# Substitutions in a nanobody against a Nocardiopsaceae oxidoreductase domain-containing protein

Target sequence: MPPFTRSASGRGHLSEHARLLQYVLCVRERSTRAVPWEPHTVGVPAPRSSSALARINDVAFYANAREEVSALAGVCVDLLYLHTPVTGEHGECHCGGCLLAWPCPTFARLCRLLA

Starting nanobody (VHH) sequence: QVQLVESGGGLVQAGGSLRLSCAVSGRISDYANAGWFRQAPGKEREFVATILLQVGVALYADSVKGRFTISRDTAKNMVFLQMNSLKIEDTALYYCAVGRRGVYSGRYRPEDVDYWGQGTQVTVSS

The target is an NADP-dependent oxidoreductase domain-containing protein from Nocardiopsaceae, or possibly one domain of it. Its site has a helical face, which includes His17, Ala18, Leu21, Leu25, Val77, Asp78, Tyr81 and Leu82, and a region of strands and loops between Thr84 and Leu99. The binder's CDR1 loop lies along target Thr87, CDR2 spans the helical face and target Pro85, and CDR3 reaches from target Asp78 to Leu99.

All structures and changes in binding described here are computed rather than measured. Numbering is sequential along each chain and follows no antibody scheme. Each trial makes substitutions in the template, meaning the best binder so far, beginning with the starting nanobody.

Trial 1. Ala32Tyr, Arg100Tyr and Tyr104Pro: a far worse predicted binder. In the template, binder Tyr104 in CDR3 rests against target Asp78 and Leu82, while the other two residues only graze the area around target Val86. Proline removes the aromatic ring and constrains the loop, and the new tyrosines may crowd the edge of the site. The variant has no reliable modelled placement, so these causes are inferred. The template stays.

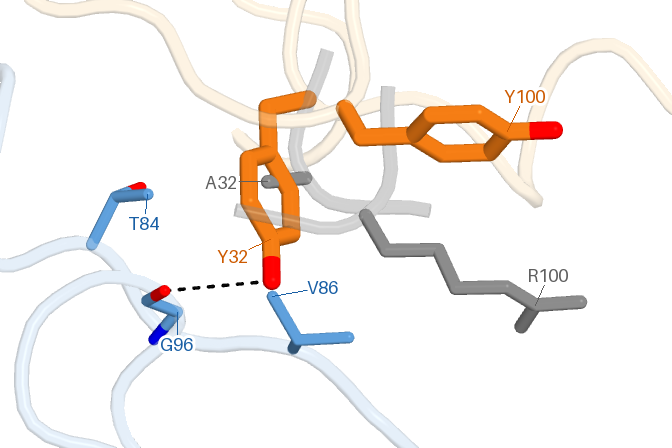
Ala32Tyr and Arg100Tyr, with old side chains in gray, new ones in orange, and target Thr84, Val86 and Gly96 in blue. Dashes in these pictures mark polar contacts in a single prediction; the text follows the consensus of the predictions, so the two can differ.

Trial 2. Binding after Val55Thr, Val103Pro and Ser105Gly is predicted to be far weaker. Binder Val55 in CDR2 sits against target His17, Ala18 and Pro85, where threonine would bring a hydroxyl into a largely nonpolar contact. In CDR3, Val103 shares a backbone hydrogen bond with target Leu82, and Ser105 bonds to target Asp78. Proline lacks an amide hydrogen and glycine adds flexibility, so either could unsettle this stretch. None is kept.

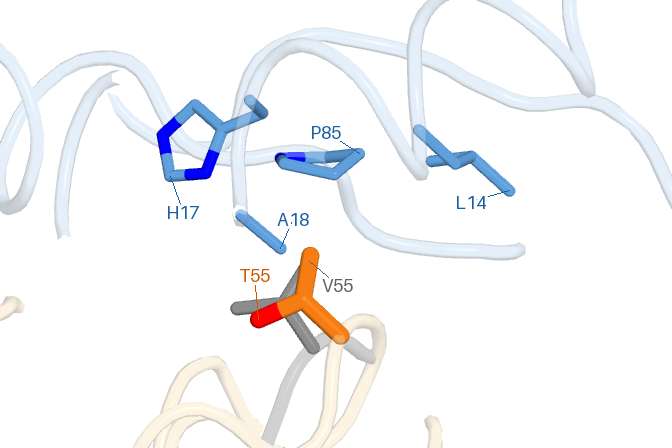
Val55Thr beside target Leu14, His17, Ala18 and Pro85.

Trial 3. Flag on Leu52Ile, Arg101Glu and Gly102Glu: a large predicted affinity loss. Binder Leu52 in CDR2 contacts target Tyr81 and Thr84. In CDR3, Arg101 lies against target Leu99, and Gly102 pairs its backbone with that of target Gly96. The adjacent glutamates reverse the local charge and add bulk where the backbones meet, which plausibly disrupts the pairing. The template is unchanged.

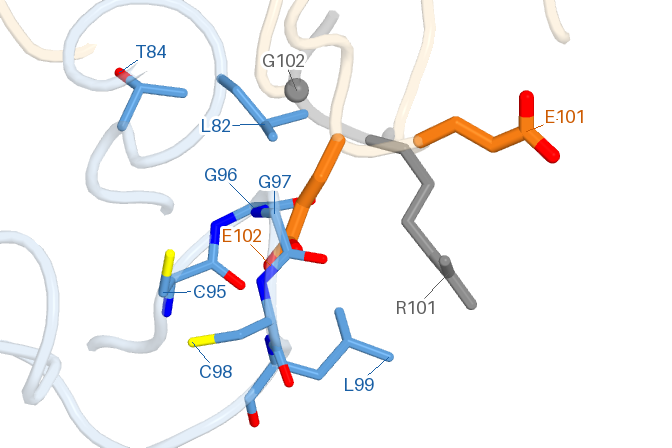
Gly102Glu and Arg101Glu, overlaid on the template's pose, near target Gly96, Gly97 and Leu99.

Trial 4. Ser29Lys, Leu52Asp and Val57Gln: a much poorer binder in prediction. Binder Ser29 in CDR1 holds target Thr87 through its backbone, which lysine could in principle also do. The CDR2 substitutions look more costly: aspartate puts a charge beside the ring of target Tyr81, and glutamine puts a polar amide where valine meets target Ala18 and Leu21. Burying such groups without partners is generally unfavorable. The set is dropped.

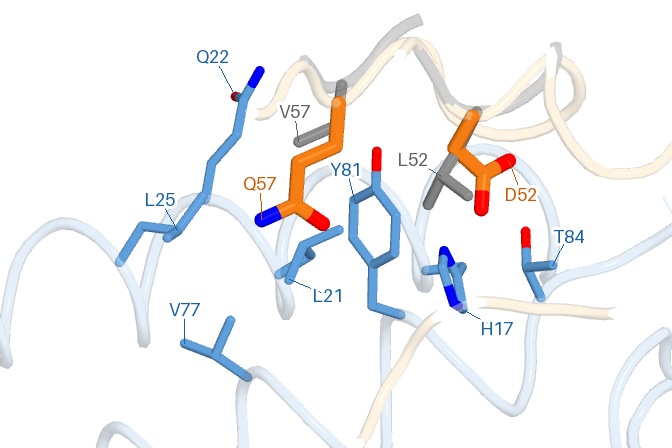
Val57Gln and Leu52Asp, overlaid on the template's pose, with target Leu21, Gln22, Tyr81 and Thr84.

Trial 5. Binding after Leu52Asn, Val55Pro and Gly102Ala is computed to be far weaker. Asparagine makes the contact with target Tyr81 polar, and proline may reshape the CDR2 turn that meets target His17 and Pro85. Even alanine's methyl group could hinder the close backbone approach to target Gly96. These effects cannot be separated, and the template stands.

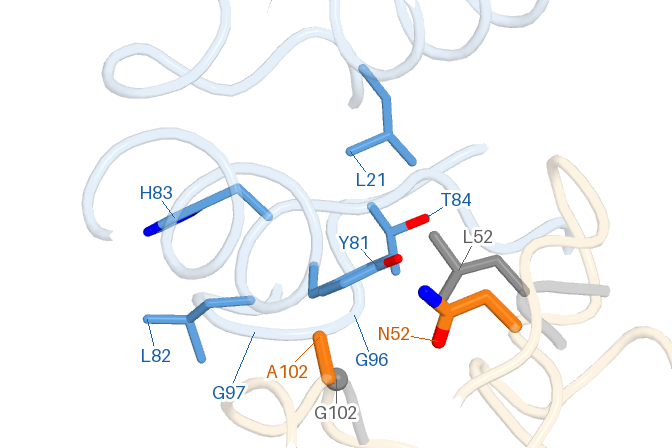
Gly102Ala and Leu52Asn with target Tyr81, Leu82, Thr84 and Gly96.

Trial 6. Flag on Gln54Arg, Leu59Phe and Ser105Gly: a large loss of modelled affinity. Binder Gln54 in CDR2 lies over target Pro85 and Val86 and hydrogen-bonds to target Thr87, a fit that the longer, charged arginine may not reproduce. Phenylalanine enlarges the CDR2 side chain facing target Leu25 and Tyr81, while glycine removes the one facing target Asp78 and Tyr81. No dependable complex emerges to show which matters most, and the template is retained.

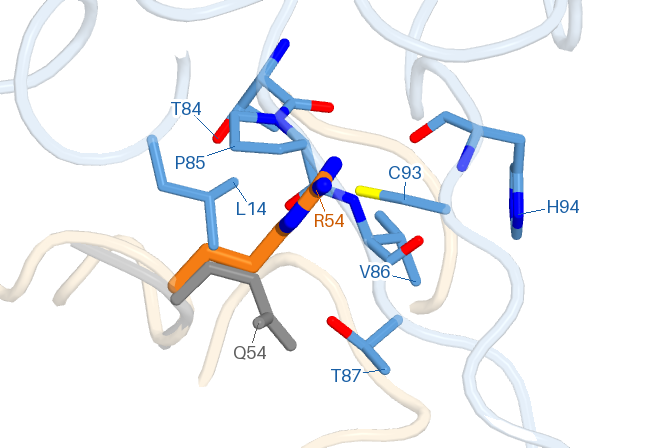
Gln54Arg, overlaid on the template's pose, near target Pro85, Val86, Thr87 and His94.

Trial 7. Arg27Pro, Ile51Leu and Leu52Ile: a far worse computed binder. Binder Arg27 in CDR1 and Ile51 in CDR2 only brush target Glu89 and Tyr81, respectively, so their contacts explain little. Proline may distort CDR1. Isoleucine at 52 branches closer to the backbone than leucine and may sit poorly against target Tyr81 despite its similar chemistry. Nothing is carried forward.

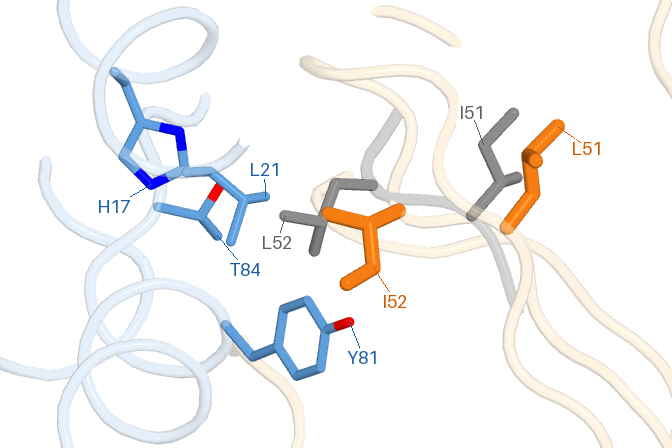
Leu52Ile and Ile51Leu with target His17, Leu21, Tyr81 and Thr84.

Trial 8. Binding after Ser29Gln, Leu52Ile and Leu59Ile is expected to be much weaker. Both binder leucines lean on target Tyr81, and both replacements preserve size and hydrophobicity. This suggests that side-chain shape matters around that ring, although the longer glutamine near target Thr87 may also contribute. The template stays.

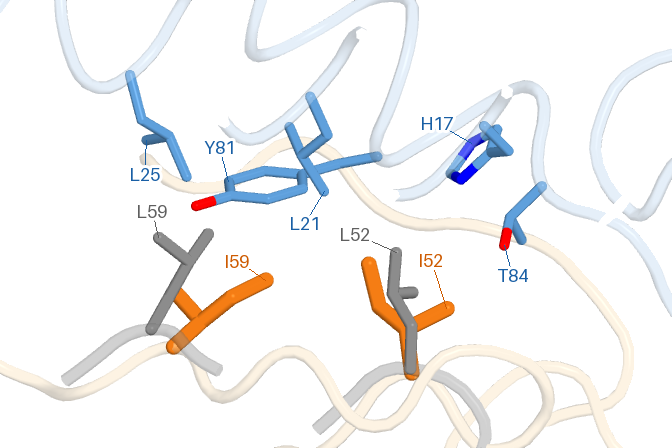
Leu52Ile and Leu59Ile with target Leu21, Leu25, Tyr81 and Thr84.

Trial 9. Flag on Tyr104Lys, Ser105His and Gly106Asn: a predicted affinity loss. This CDR3 segment runs past target Asp78. Lysine could in principle pair with that carboxylate, but it gives up the aromatic contact with target Leu82, and histidine may be too bulky for the space serine occupies. The new contacts cannot be assigned reliably, and the template is kept.

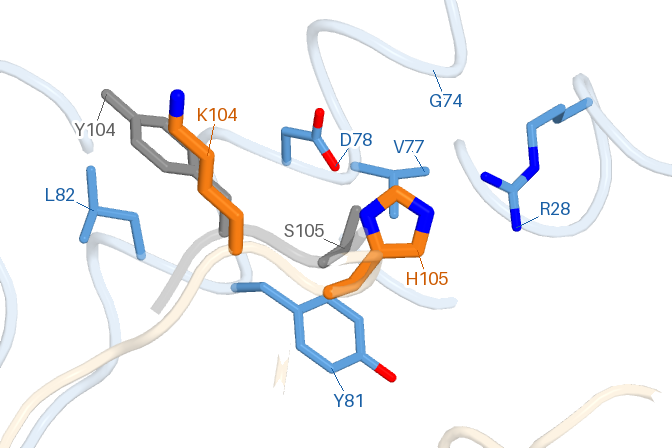
Ser105His and Tyr104Lys near target Val77, Asp78, Tyr81 and Leu82.

Trial 10. Val57Trp, Arg101Gln and Ser105Ile: a far worse binder as modelled. Binder Val57 fits against target Ala18 and Leu21, where tryptophan probably needs more room than the helix allows. Glutamine shortens and neutralizes the side chain beside target Leu99, and isoleucine replaces the hydroxyl at target Asp78 with a larger nonpolar group. None is adopted.

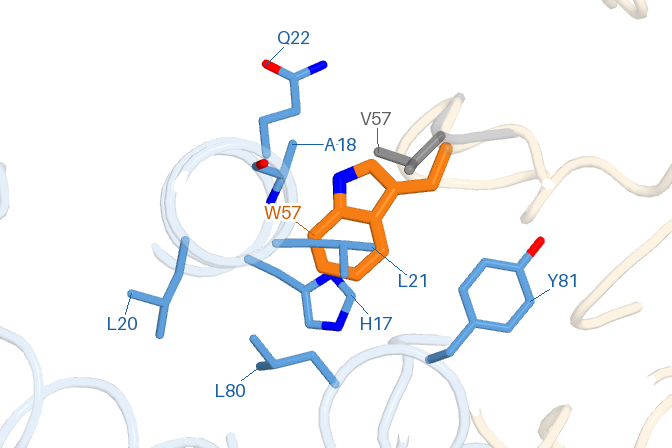
Val57Trp, overlaid on the template's pose, with target Ala18, Leu21, Gln22 and Tyr81.

Trial 11. Binding after Tyr31Leu, Leu59Phe and Ser105Val is predicted to be stronger. Binder Phe59 keeps the contacts with target Leu25 and Tyr81 and also reaches target Val77, apparently covering this hydrophobic patch more fully. Binder Val105 loses the side-chain hydrogen bond to target Asp78 but retains the backbone one and still touches target Tyr81. Leu31 in CDR1 remains peripheral, near target Phe4 and Val86. Elsewhere, binder Arg27 gains a salt bridge with target Glu89, and the backbones of binder Ala58 and Val103 gain hydrogen bonds to target Tyr81, while binder Thr50 loses contact with it. Leu59Phe also appears in trial 6, so the credit belongs to the combination, which becomes the template.

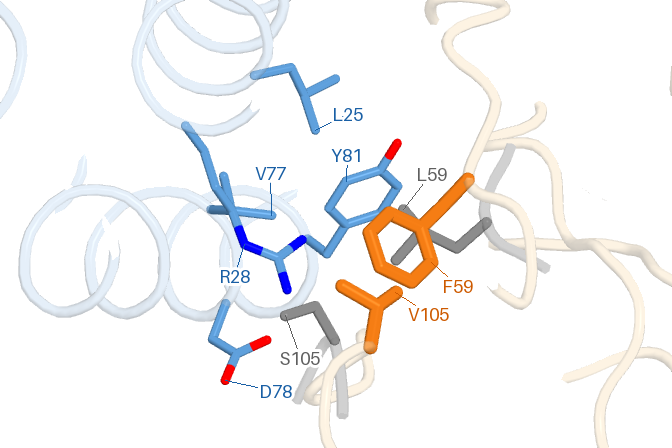
Ser105Val and Leu59Phe with target Leu25, Arg28, Val77, Asp78 and Tyr81.

Trial 12. Flag on Arg27Asn, Phe59Gly and Val103Asp: a large drop in computed affinity. Neutral asparagine cannot form the salt bridge with target Glu89, and glycine leaves no side chain to cover target Leu25, Val77 and Tyr81. Aspartate brings a charge to where CDR3 pairs with the backbone of target Tyr81 and Leu82. Each is a plausible cost, and the trial 11 template stands.

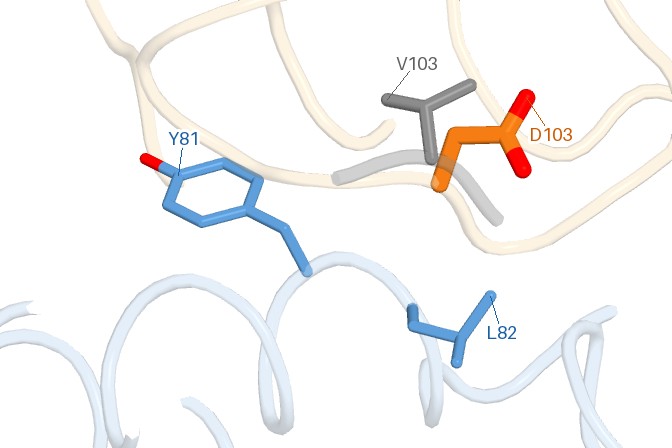
Val103Asp, overlaid on the template's pose, beside target Tyr81 and Leu82.

Trial 13. Leu52Pro, Arg100Ser and Arg101Ile: a much worse predicted binder. In this template, binder Arg101 hydrogen-bonds to the backbone of target Gly96 and Gly97 while resting on target Leu99. Isoleucine cannot supply those bonds, and replacing both arginines strips positive charge from CDR3. Proline also alters the contact with target Tyr81 and Thr84, but its share of the loss is unknown. The template is unchanged.

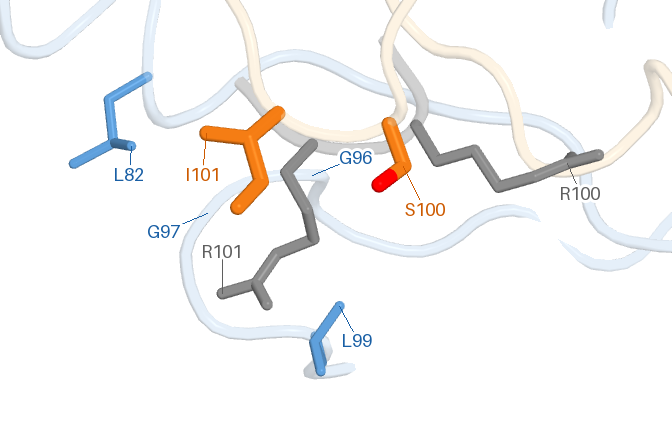
Arg101Ile and Arg100Ser, overlaid on the template's pose, with target Leu82, Gly96, Gly97 and Leu99.

Trial 14. Binding after Asp30Val, Ala32Asp and Arg101Phe is modelled as far weaker. Binder Asp30 in CDR1 shares a backbone hydrogen bond with target Thr87 but lies close to the like charge of target Glu89. Valine removes that charge, while the aspartate at 32 adds another near target Thr84 and Val86. Any relief may be outweighed by phenylalanine's inability to bond to target Gly96 and Gly97 as arginine does. The set is discarded.

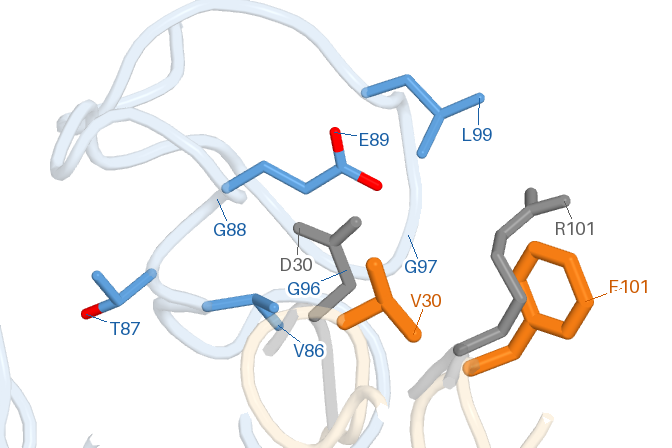
Asp30Val and Arg101Phe, overlaid on the template's pose, near target Thr87, Glu89, Gly96 and Leu99.

Trial 15. Flag on Gln54Leu, Arg101Gln and Val103Phe: a large expected affinity loss. Leucine cannot make glutamine's hydrogen bond to target Thr87, and glutamine at 101 may fall short of the backbone of target Gly96 and Gly97. Phenylalanine could crowd the backbone pairing with target Tyr81 and Leu82. The template stays.

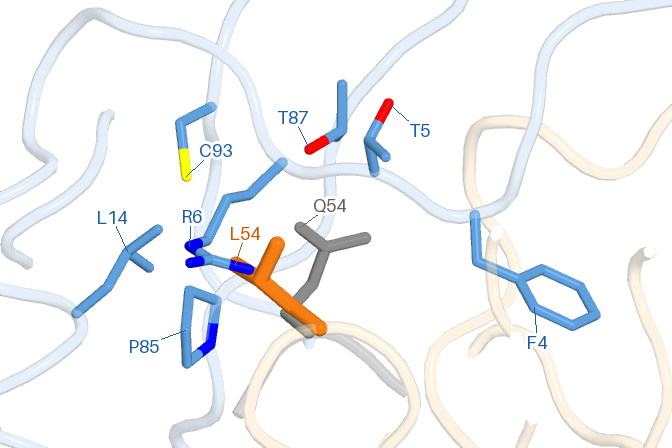
Gln54Leu, overlaid on the template's pose, with target Phe4, Leu14, Pro85 and Thr87.

Trial 16. Ser29Ala, Asp30Asn and Leu52Pro: a better predicted binder. Binder Ala29 touches target Glu89, as the template's serine does. Binder Asn30 keeps the backbone bond to target Thr87 and loses the contact with target Gly88, and its neutral amide presumably relieves repulsion from target Glu89. Binder Pro52 stays on target Tyr81 but leaves target Thr84. Nearby, binder Val57 gains a hydrogen bond from its backbone to target Tyr81, and binder Val55 regains contact with target Ala18, suggesting that CDR2 settles more favorably. Leu52Pro also appears in trial 13, so it does not ensure a gain. All three substitutions enter the template.

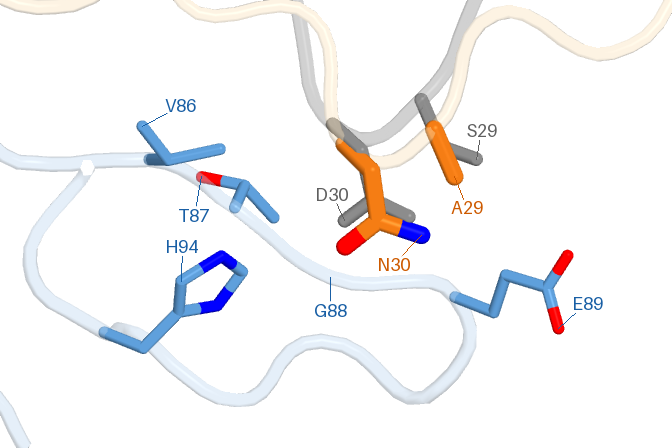
Asp30Asn and Ser29Ala with target Thr87, Gly88 and Glu89.

Trial 17. Binding after Ala29Pro, Pro52Ile and Val55Leu is predicted to be far weaker. Proline at 29 may bend CDR1 next to its backbone bond with target Thr87. Isoleucine replaces the compact ring against target Tyr81, and leucine may overfill the space between target His17, Ala18 and Pro85. Every variant with isoleucine at 52 fares poorly, though none tests it alone. The trial 16 template is retained.

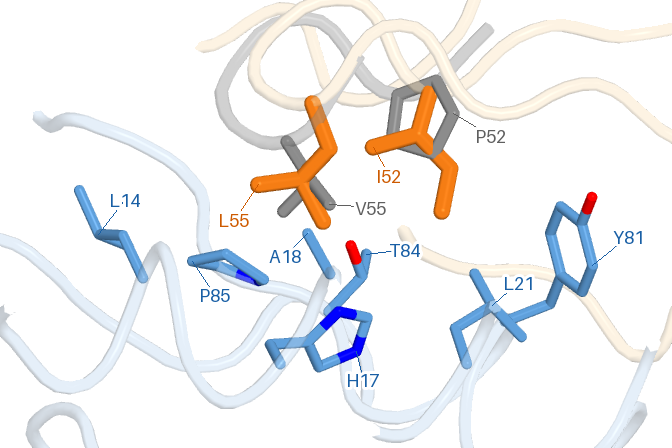
Val55Leu and Pro52Ile with target His17, Ala18, Tyr81 and Pro85.

Trial 18. Flag on Pro52Thr, Ala58Val and Gly106Asn: a large loss of predicted affinity. The modelled binder shifts, so that its Thr52 leaves target Tyr81 and only skims target Gly97. Binder positions 58 and 106 lose their backbone hydrogen bonds to target Tyr81 and Asp78, respectively, and find no stable replacements. Binder Val55 also parts from target His17 and Pro85, and binder Val57 loses its bond to target Tyr81. The larger side chains at 58 and 106 may obstruct close backbone approach, while losing proline may loosen CDR2. None is kept.

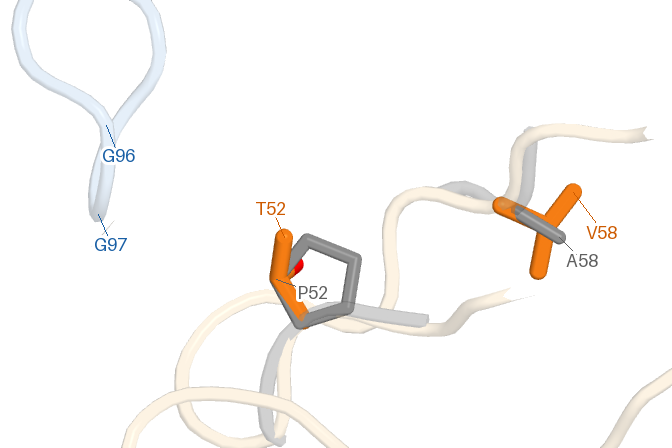
Pro52Thr and Ala58Val, with the template overlaid on the new pose, near target Gly96 and Gly97.

The best design overall is the trial 16 template, carrying Ser29Ala, Asp30Asn, Tyr31Leu, Leu52Pro, Leu59Phe and Ser105Val. It is predicted to bind far better than the starting nanobody, and its interface is modelled with confidence.

Final sequence: QVQLVESGGGLVQAGGSLRLSCAVSGRIANLANAGWFRQAPGKEREFVATIPLQVGVAFYADSVKGRFTISRDTAKNMVFLQMNSLKIEDTALYYCAVGRRGVYVGRYRPEDVDYWGQGTQVTVSS

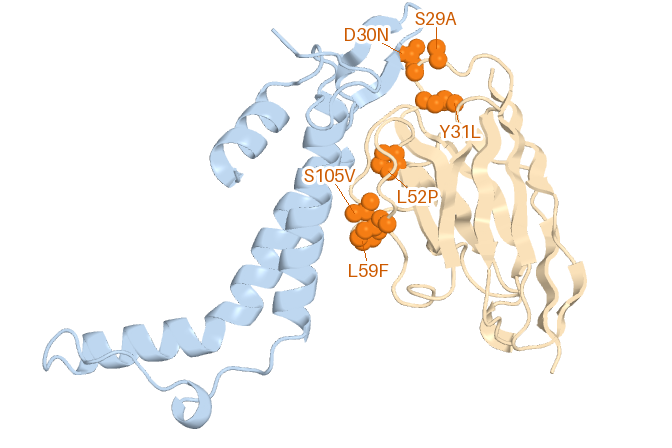
The whole final complex, with the target in pale blue, the binder in pale orange, and side chains that differ from the start as orange spheres.

The predictions favor a binder that surrounds target Tyr81 with fitted nonpolar side chains and backbone hydrogen bonds. Because every trial combines substitutions, preferences at single positions are inferences. On the helical face, the favored binder has proline at 52, compact valines at 55, 57, 103 and 105, and aromatic rings at 59 and 104. Small residues at binder positions 58, 102 and 106 appear to let the backbone reach target Tyr81, Gly96 and Asp78, respectively.

Along the strands and loops, the predictions favor polar partners: binder Gln54 for target Thr87, and binder Arg101 for the backbone of target Gly96 and Gly97. Near target Glu89, they favor a positive charge at binder position 27, a small side chain at 29 and a neutral amide at 30. They disfavor combinations that replace binder Arg101, put isoleucine or a polar residue at 52, enlarge the valines or the small residues, reduce 59 or 105 to glycine, or introduce proline or acidic side chains into the contacting stretch of CDR3.